The target is a CUB domain of rat cubilin, a receptor that helps the kidney and intestine take up proteins. Its sequence is: CGGIIQLSRGEIHSPNYPNNYRANTECSWIIQVERHHRVLLNITDFDLEAPDSCLRLMDGSSSTNARVASVCGRQQPPNSIIASGNSLFVRFRSGSSSQNRGFRAEFREE

The site is a face of beta strands and their flanking loops, addressed by a 69-residue minibinder that starts as: HFSKEQSKELLEQYFSLNKNGVSLEQLASVGYPRRALINMLRRMLKHPKEYGLSKEEIAFAREFIKVLQ

The predicted pose of the binder on its target:
Amino acid sequence: CGGIIQLSRGEIHSPNYPNNYRANTECSWIIQVERHHRVLLNITDFDLEAPDSCLRLMDGSSSTNARVASVCGRQQPPNSIIASGNSLFVRFRSGSSSQNRGFRAEFREE
Amino acid sequence: HFSKEQSKELLEQYFSLNKNGVSLEQLASVGYPRRALINMLRRMLKHPKEYGLSKEEIAFAREFIKVLQ
């Protein structure tokens, strides 16, 4: 699961979404859009088991101002995340049990 | 540039992608600039216990530096 996505728009989701994800699973994505654009990501569904399952987001364009966001459990995620540049790193890591459907997000270049 | 926590998360991210079939050449072509990654990886390799690096992560980091150079 995971990989490099070099598209101007698309979606990502946890494994088995909208069915429950498996325990102790890790998926990673790099979303890269055109060099002069930014990645905009909208989390459209978020149902992770608290506190052990997390979605982590890392800004891939600037090492000095890299923004790290971590959204775990049933917390309210931000409606949108805007990277500072053309790359966004996303990691989904599930905890020890699996009774939740995971997440879905849409991305586009902005 | 990268904090200790950011460095570990980035290494884990790149390692995860490589284990799932993304080549080192592809990883070197996306994301952060090569120099920033080289500096980060060299710092981590000087203090592997401080960063909690596994043997596999150390080996991966060394190979990734070769491709980034």
């Amino acid at each position: 699961c995971g990989g490099i996505i070099q598209l101007s728009r698309g979606e990502i989701h946890s494994p088995n979404y909208p069915n429950n994800y498996r325990a102790n699973t890790e998926c990673s994505w790099i979303i890269q859009v055109e060099r002069h654009h930014r990645v905009l990501l909208n989390i459209t569904d978020f149902d992770l088991e608290a506190p052990d399952s997390c979605l982590r987001l890392m800004d891939g364009s600037s090492s000095t101002n890299a923004r790290v966001a971590s959204v775990c459990g049933r917390q309210q995620p931000p409606n949108s995340i805007i990277a500072s540049g053309n790359s966004l790193f996303v990691r989904f890591r599930s905890g020890s049990s699996s009774q939740n459907r995971g997440f879905r997000a849409e991305f586009r270049e902005e | 540039h990268f904090s200790k926590e950011q460095s570990k998360e980035l290494l884990e991210q790149y390692f995860s992608l490589n284990k799932n079939g993304v080549s080192l050449e592809q990883l070197a072509s996306v994301g952060y600039p090569r120099r920033a990654l080289i500096n980060m990886l060299r710092r981590m390799l000087k203090h592997p216990k401080e960063y909690g690096l596994s043997k596999e992560e150390i080996a991966f980091a060394r190979e990734f530096i070769k491709v980034l150079q």

On the target, I4, I30, M58 and F89 form a nonpolar stretch, bordered by S28 and the arginines R56, R91 and R93. The binder lays its first helix across this face, with the loop carrying its V30 and Y32 alongside. Every structure here, and every effect of a mutation, comes from computer prediction rather than measurement. Each mutant is made from the best binder so far, called the parent.

What happens with F2E, Y14R, S16G and Y32F together? In the parent, F2 touches target S63, Y14 and Y32 lie against target F89, S16 hydrogen-bonds to target S28, and Y32 also bonds to the backbone of target D59. Predicted affinity is far lower, and the mutant cannot be placed reliably. Lost aromatic packing and lost hydroxyl groups could both contribute.

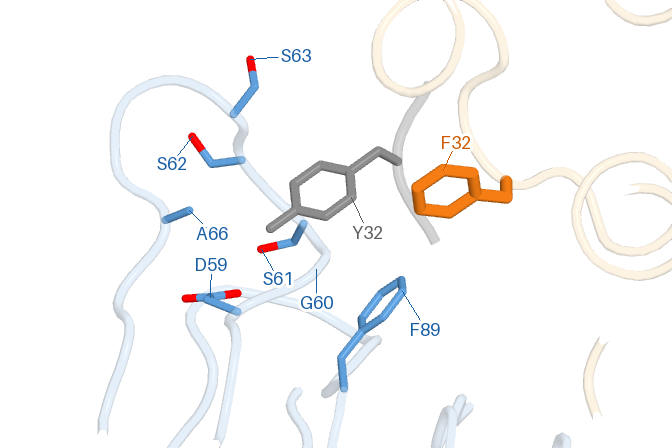
Y32F is laid onto the parent's pose near target D59 and F89, with the old side chain gray, the new one orange and target residues blue. The close-ups each come from a single predicted structure, whose polar contacts are dashed; a bond that most other predictions lack is treated as absent in the text.

What about S16N alone, which replaces the hydroxyl bonded to target S28 with an amide? It is predicted to weaken binding. No dependable arrangement emerges, so we can only suppose that the longer side chain fits poorly among this parent's residues.

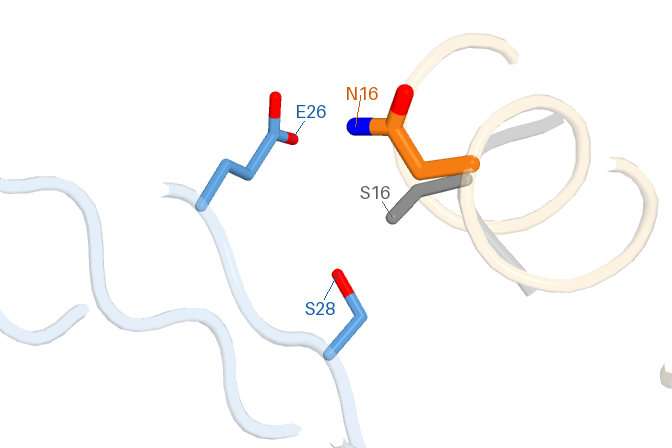
S16N is overlaid on the parent's pose beside target E26 and S28.

How does V30Q fare, given that the valine rests on target I4, I30 and Q32? The predicted effect is strongly negative. The new contacts are uncertain, but a flexible polar amide is probably a poor match for the isoleucines.

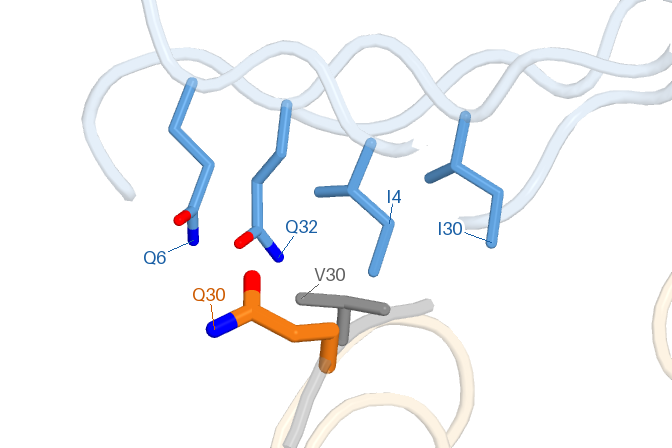
V30Q is superimposed on the parent's pose by target I4, I30 and Q32.

What if we combine E9D, L10V, N20E and L27R? E9 forms a salt bridge with target R56 and L10 covers target M58 and F89, while N20 and L27 only graze the surface. Binding is predicted to weaken greatly, with no clear placement. Shorter side chains at binder positions 9 and 10 may fail to reach their partners, though the added charges could also matter.

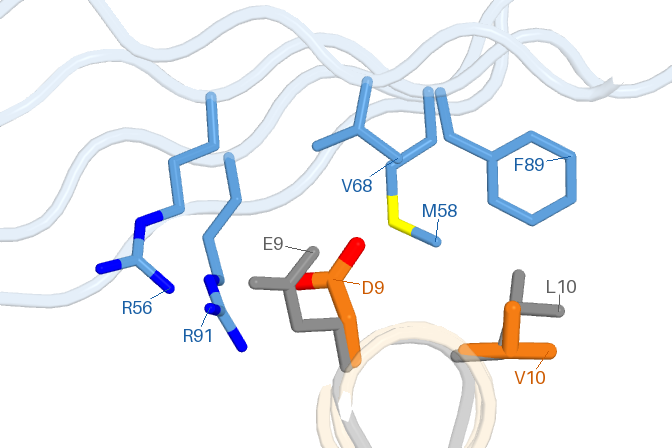
E9D and L10V are laid onto the parent's pose near target R56, M58 and F89.

And F2I, L10K, E12K and L27F? Besides changing F2, L10 and the peripheral L27, this replaces a glutamate paired with target R91 and R93. Predicted affinity falls sharply, and the complex is left undefined. Plausibly one lysine puts charge on a nonpolar patch while the other is repelled by the arginines.

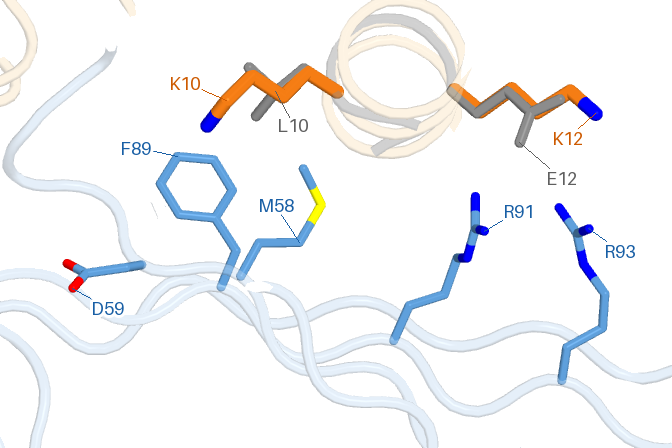
L10K and E12K are overlaid on the parent's pose with target M58, F89, R91 and R93.

What do Q6L, Q13S, N20G and Y32H do? Binder Q6, Q13 and Y32 hydrogen-bond to the target backbone at A66, V90 and D59 respectively, and N20 brushes target C1. The predicted effect is large and negative. Without a trustworthy structure, we cannot say which mutation is responsible.

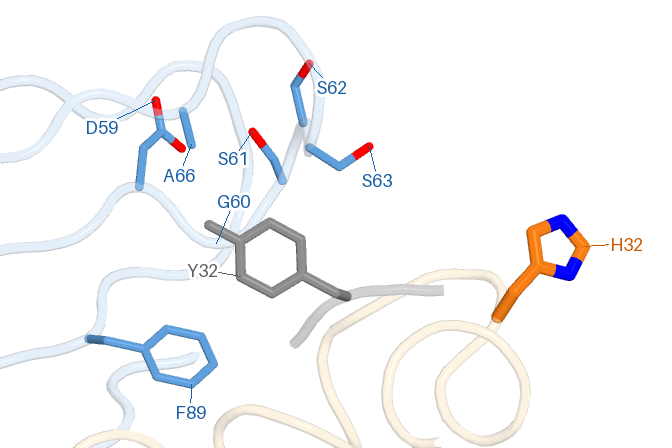
Y32H is placed on the parent's pose near target D59, G60 and F89.

What does Y32N do by itself? Along with its backbone bond, the tyrosine lies against target G60, S62 and F89. Predicted affinity is much lower, and no settled pose appears. Asparagine probably lacks both the ring surface to cover these residues and the length to reach target D59.

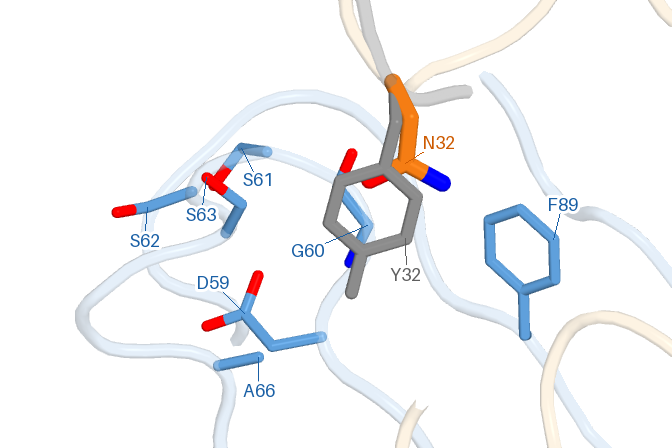
Y32N is superimposed on the parent's pose among target D59, G60, S62 and F89.

Where do H1L, Q6Y, E9V and Y32H lead? H1 skims target S63 and T64, binder Q6 meets target A66 and V68, E9 pairs with target R56, and Y32 leans on target F89. The set is predicted to weaken binding. Its geometry is too uncertain to explain why, although losing the tyrosine is a reasonable suspect.

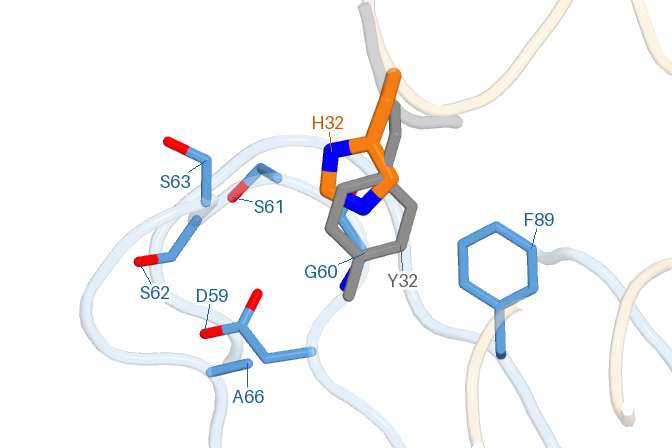
Y32H is shown with target D59, G60, S62 and F89.

What of Q6E, which puts a charge on the side chain that bonds to the backbone of target A66 and touches target V68? This is predicted to strengthen binding greatly, and the mutant becomes the parent. The glutamate contacts target M58 and A66 and bonds to the target backbone at A66 and R67, while binder Y32 gains a bond to the backbone of target S62. A carboxylate readily accepts hydrogen bonds from backbone NH groups, which may suit this loop.

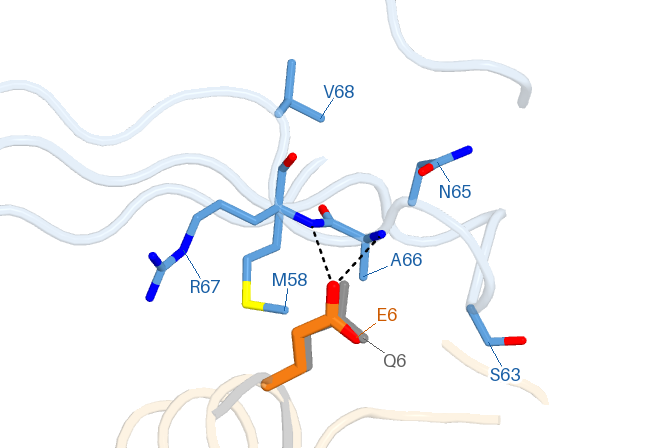
Q6E appears beside target M58, A66, R67 and V68.

How about Q13I, where the glutamine now lies against target F89 and R91? Predicted affinity is far higher, and the mutation is kept. Isoleucine holds those contacts and adds target S28, although binder E6 loses its backbone bonds and E12 its salt bridge to target R93. A hydrocarbon side chain probably fits the phenyl ring and the arginine's stem without the cost of burying an amide.

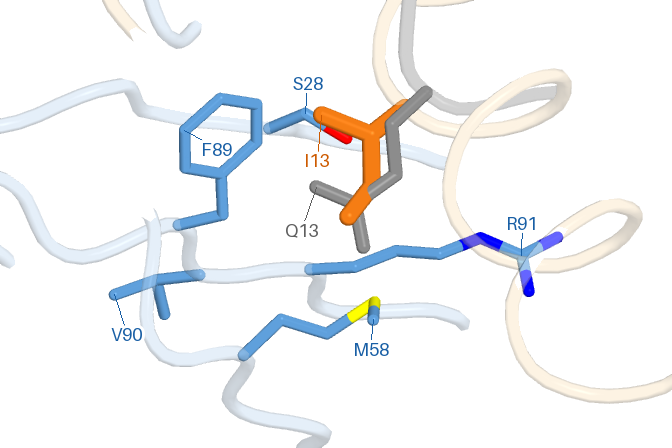
Q13I is drawn with target S28, F89 and R91.

What follows from Q26E, in the binder's second helix, where the glutamine just brushes target I4? Predicted affinity is essentially unchanged, so the parent stays. The glutamate is equally marginal, presumably leaving its charge in water.

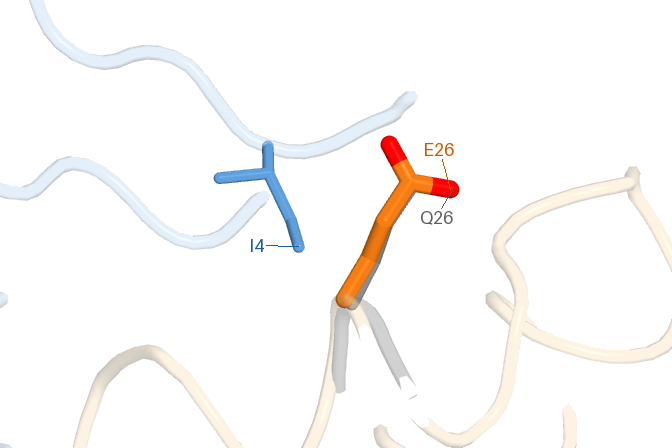
Binder mutation Q26E is shown near target I4.

What happens with E9L, F15A, S16N and E56D? By now E9 forms salt bridges with target R56 and R91, S16 only skims target E26 through S28, and F15 and E56 make no lasting contact. The predicted effect is positive, and all four are carried forward.

L9 nestles among target R56, M58, V68 and R91, while binder E5 takes over the salt bridge to R56 and E12 regains target R93. N16 bonds to the backbone of target E26 and S28 and to the S28 side chain. No single mutation can take the credit. Since S16N alone is unfavorable in the starting binder, either its new surroundings suit it or the other mutations outweigh its cost.

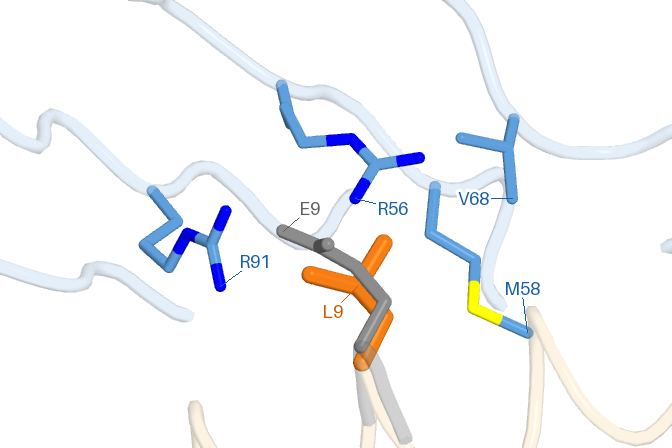
E9L is seen among target R56, M58, V68 and R91.

What does V30W do where valine sits on target I4, I30 and Q32? It is predicted to weaken binding severely. Tryptophan touches target I4, Q6 and Q32 but leaves target I30, as does binder Y14. Taken with V30Q, this suggests that the spot needs a compact side chain as well as a nonpolar one.

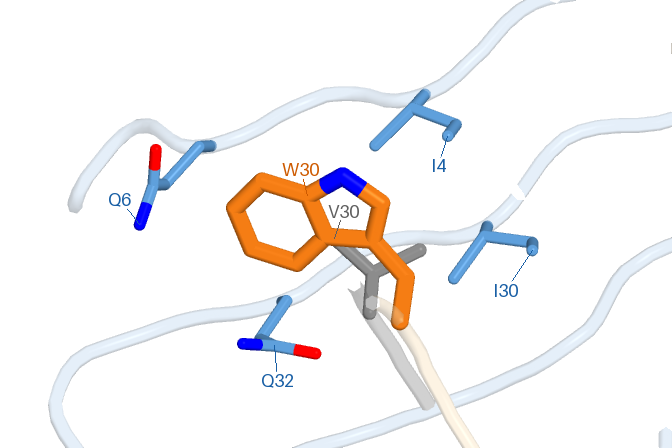
V30W is shown against target I4, Q6, I30 and Q32.

And G31N next door, where the glycine's backbone hydrogen-bonds to target Q32? Predicted affinity is lower. Asparagine makes only glancing contact with target Q32 and S87, binder V30 leaves target Q32, and binder Y32 loses target M58 and its bond to D59. Glycine may allow a loop shape that seats both neighbors.

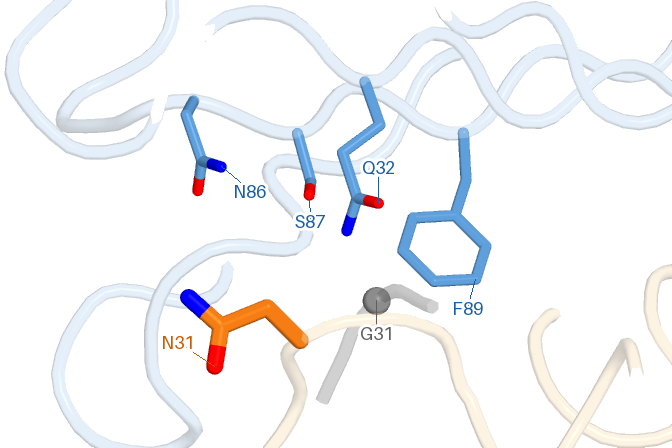
G31N appears with target Q32, N86, S87 and F89.

What if L9E and I13Q restore two starting residues, alongside L17G and Y32H? L9 and I13 both touch target R91, L17 covers target G3, S28 and I30, and Y32 meets target M58, G60 and F89. The predicted effect is heavily negative, with no credible placement. Removing so much nonpolar surface at once is the likely cause.

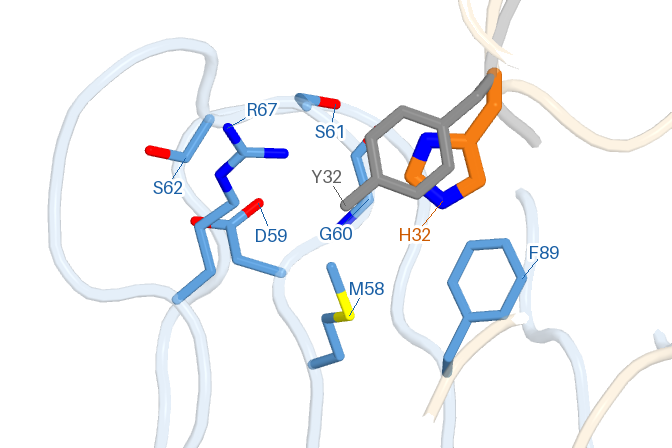
Y32H is laid onto the parent's pose by target M58, D59, G60 and F89.

How do L9F, I13D, N16R and V30T fare? L9 and I13 cover target M58 and F89 respectively, N16 bonds to target E26 and S28, and V30 sits on the target's isoleucines. Predicted affinity drops steeply. Yet D13 forms a salt bridge with target R91, R16 forms one with target E26, and F9 and T30 keep most of the old contacts. The cost may lie in D13 leaving target F89 and in R16 approaching the like charge of target R91.

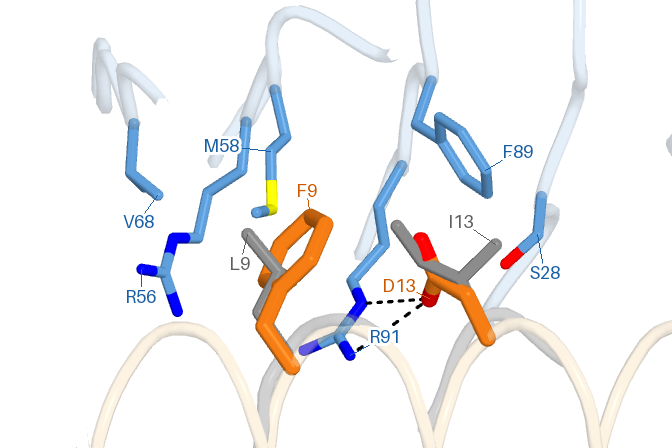
L9F and I13D are drawn with target S28, R56, M58, F89 and R91.

What about H1E, E6T, I13T and Y32H? The backbone of H1 bonds to target R67, E6 forms a salt bridge with that arginine, and I13 and Y32 share target F89. Binding is predicted to be much weaker. E1 and T6 hardly reach the target, T13 trades target S28 and R91 for M58, and H32 bonds to the target backbone at G60 instead of D59. Binder E5 also loses target R56, so the start of the helix seems to loosen, though the blame cannot be assigned to one mutation.

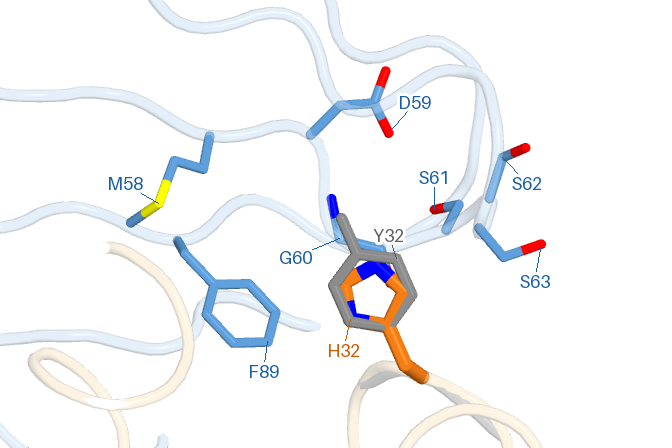
Y32H is shown near target D59, G60, S61 and F89.

The best design overall carries Q6E, E9L, Q13I, F15A, S16N and E56D, and its predicted affinity is far higher than that of the start. Its sequence is: HFSKEESKLLLEIYANLNKNGVSLEQLASVGYPRRALINMLRRMLKHPKEYGLSKDEIAFAREFIKVLQ

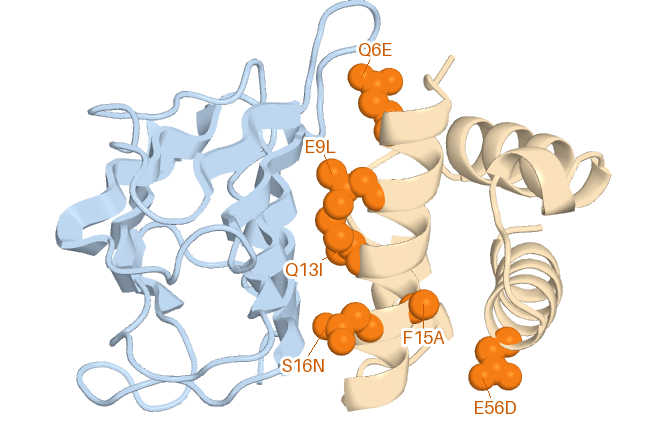
The whole final complex shows the target in pale blue and the binder in pale orange, with side chains that differ from the start as orange spheres.

So what does this target want? The predictions favor a nonpolar helix face, made of binder L9, L10, I13, Y14 and L17, over target M58, F89 and I30. Around it they favor glutamates at binder positions 5, 6 and 12, facing the target's arginines. Q6E and Q13I have the clearest support, since each helps alone, whereas L9 and the hydrogen-bonding N16 are favored only as part of a group. In the binder's loop, the preference is for compact valine at 30, glycine at 31 and tyrosine at 32, whose ring covers the surface while its hydroxyl can reach the target backbone.

The predictions argue against a long polar or bulky residue at binder position 30, and against asparagine at 31 or 32. Less directly, the combined mutants warn against charge at binder positions 10 and 13, and against positive side chains near target R91 and R93.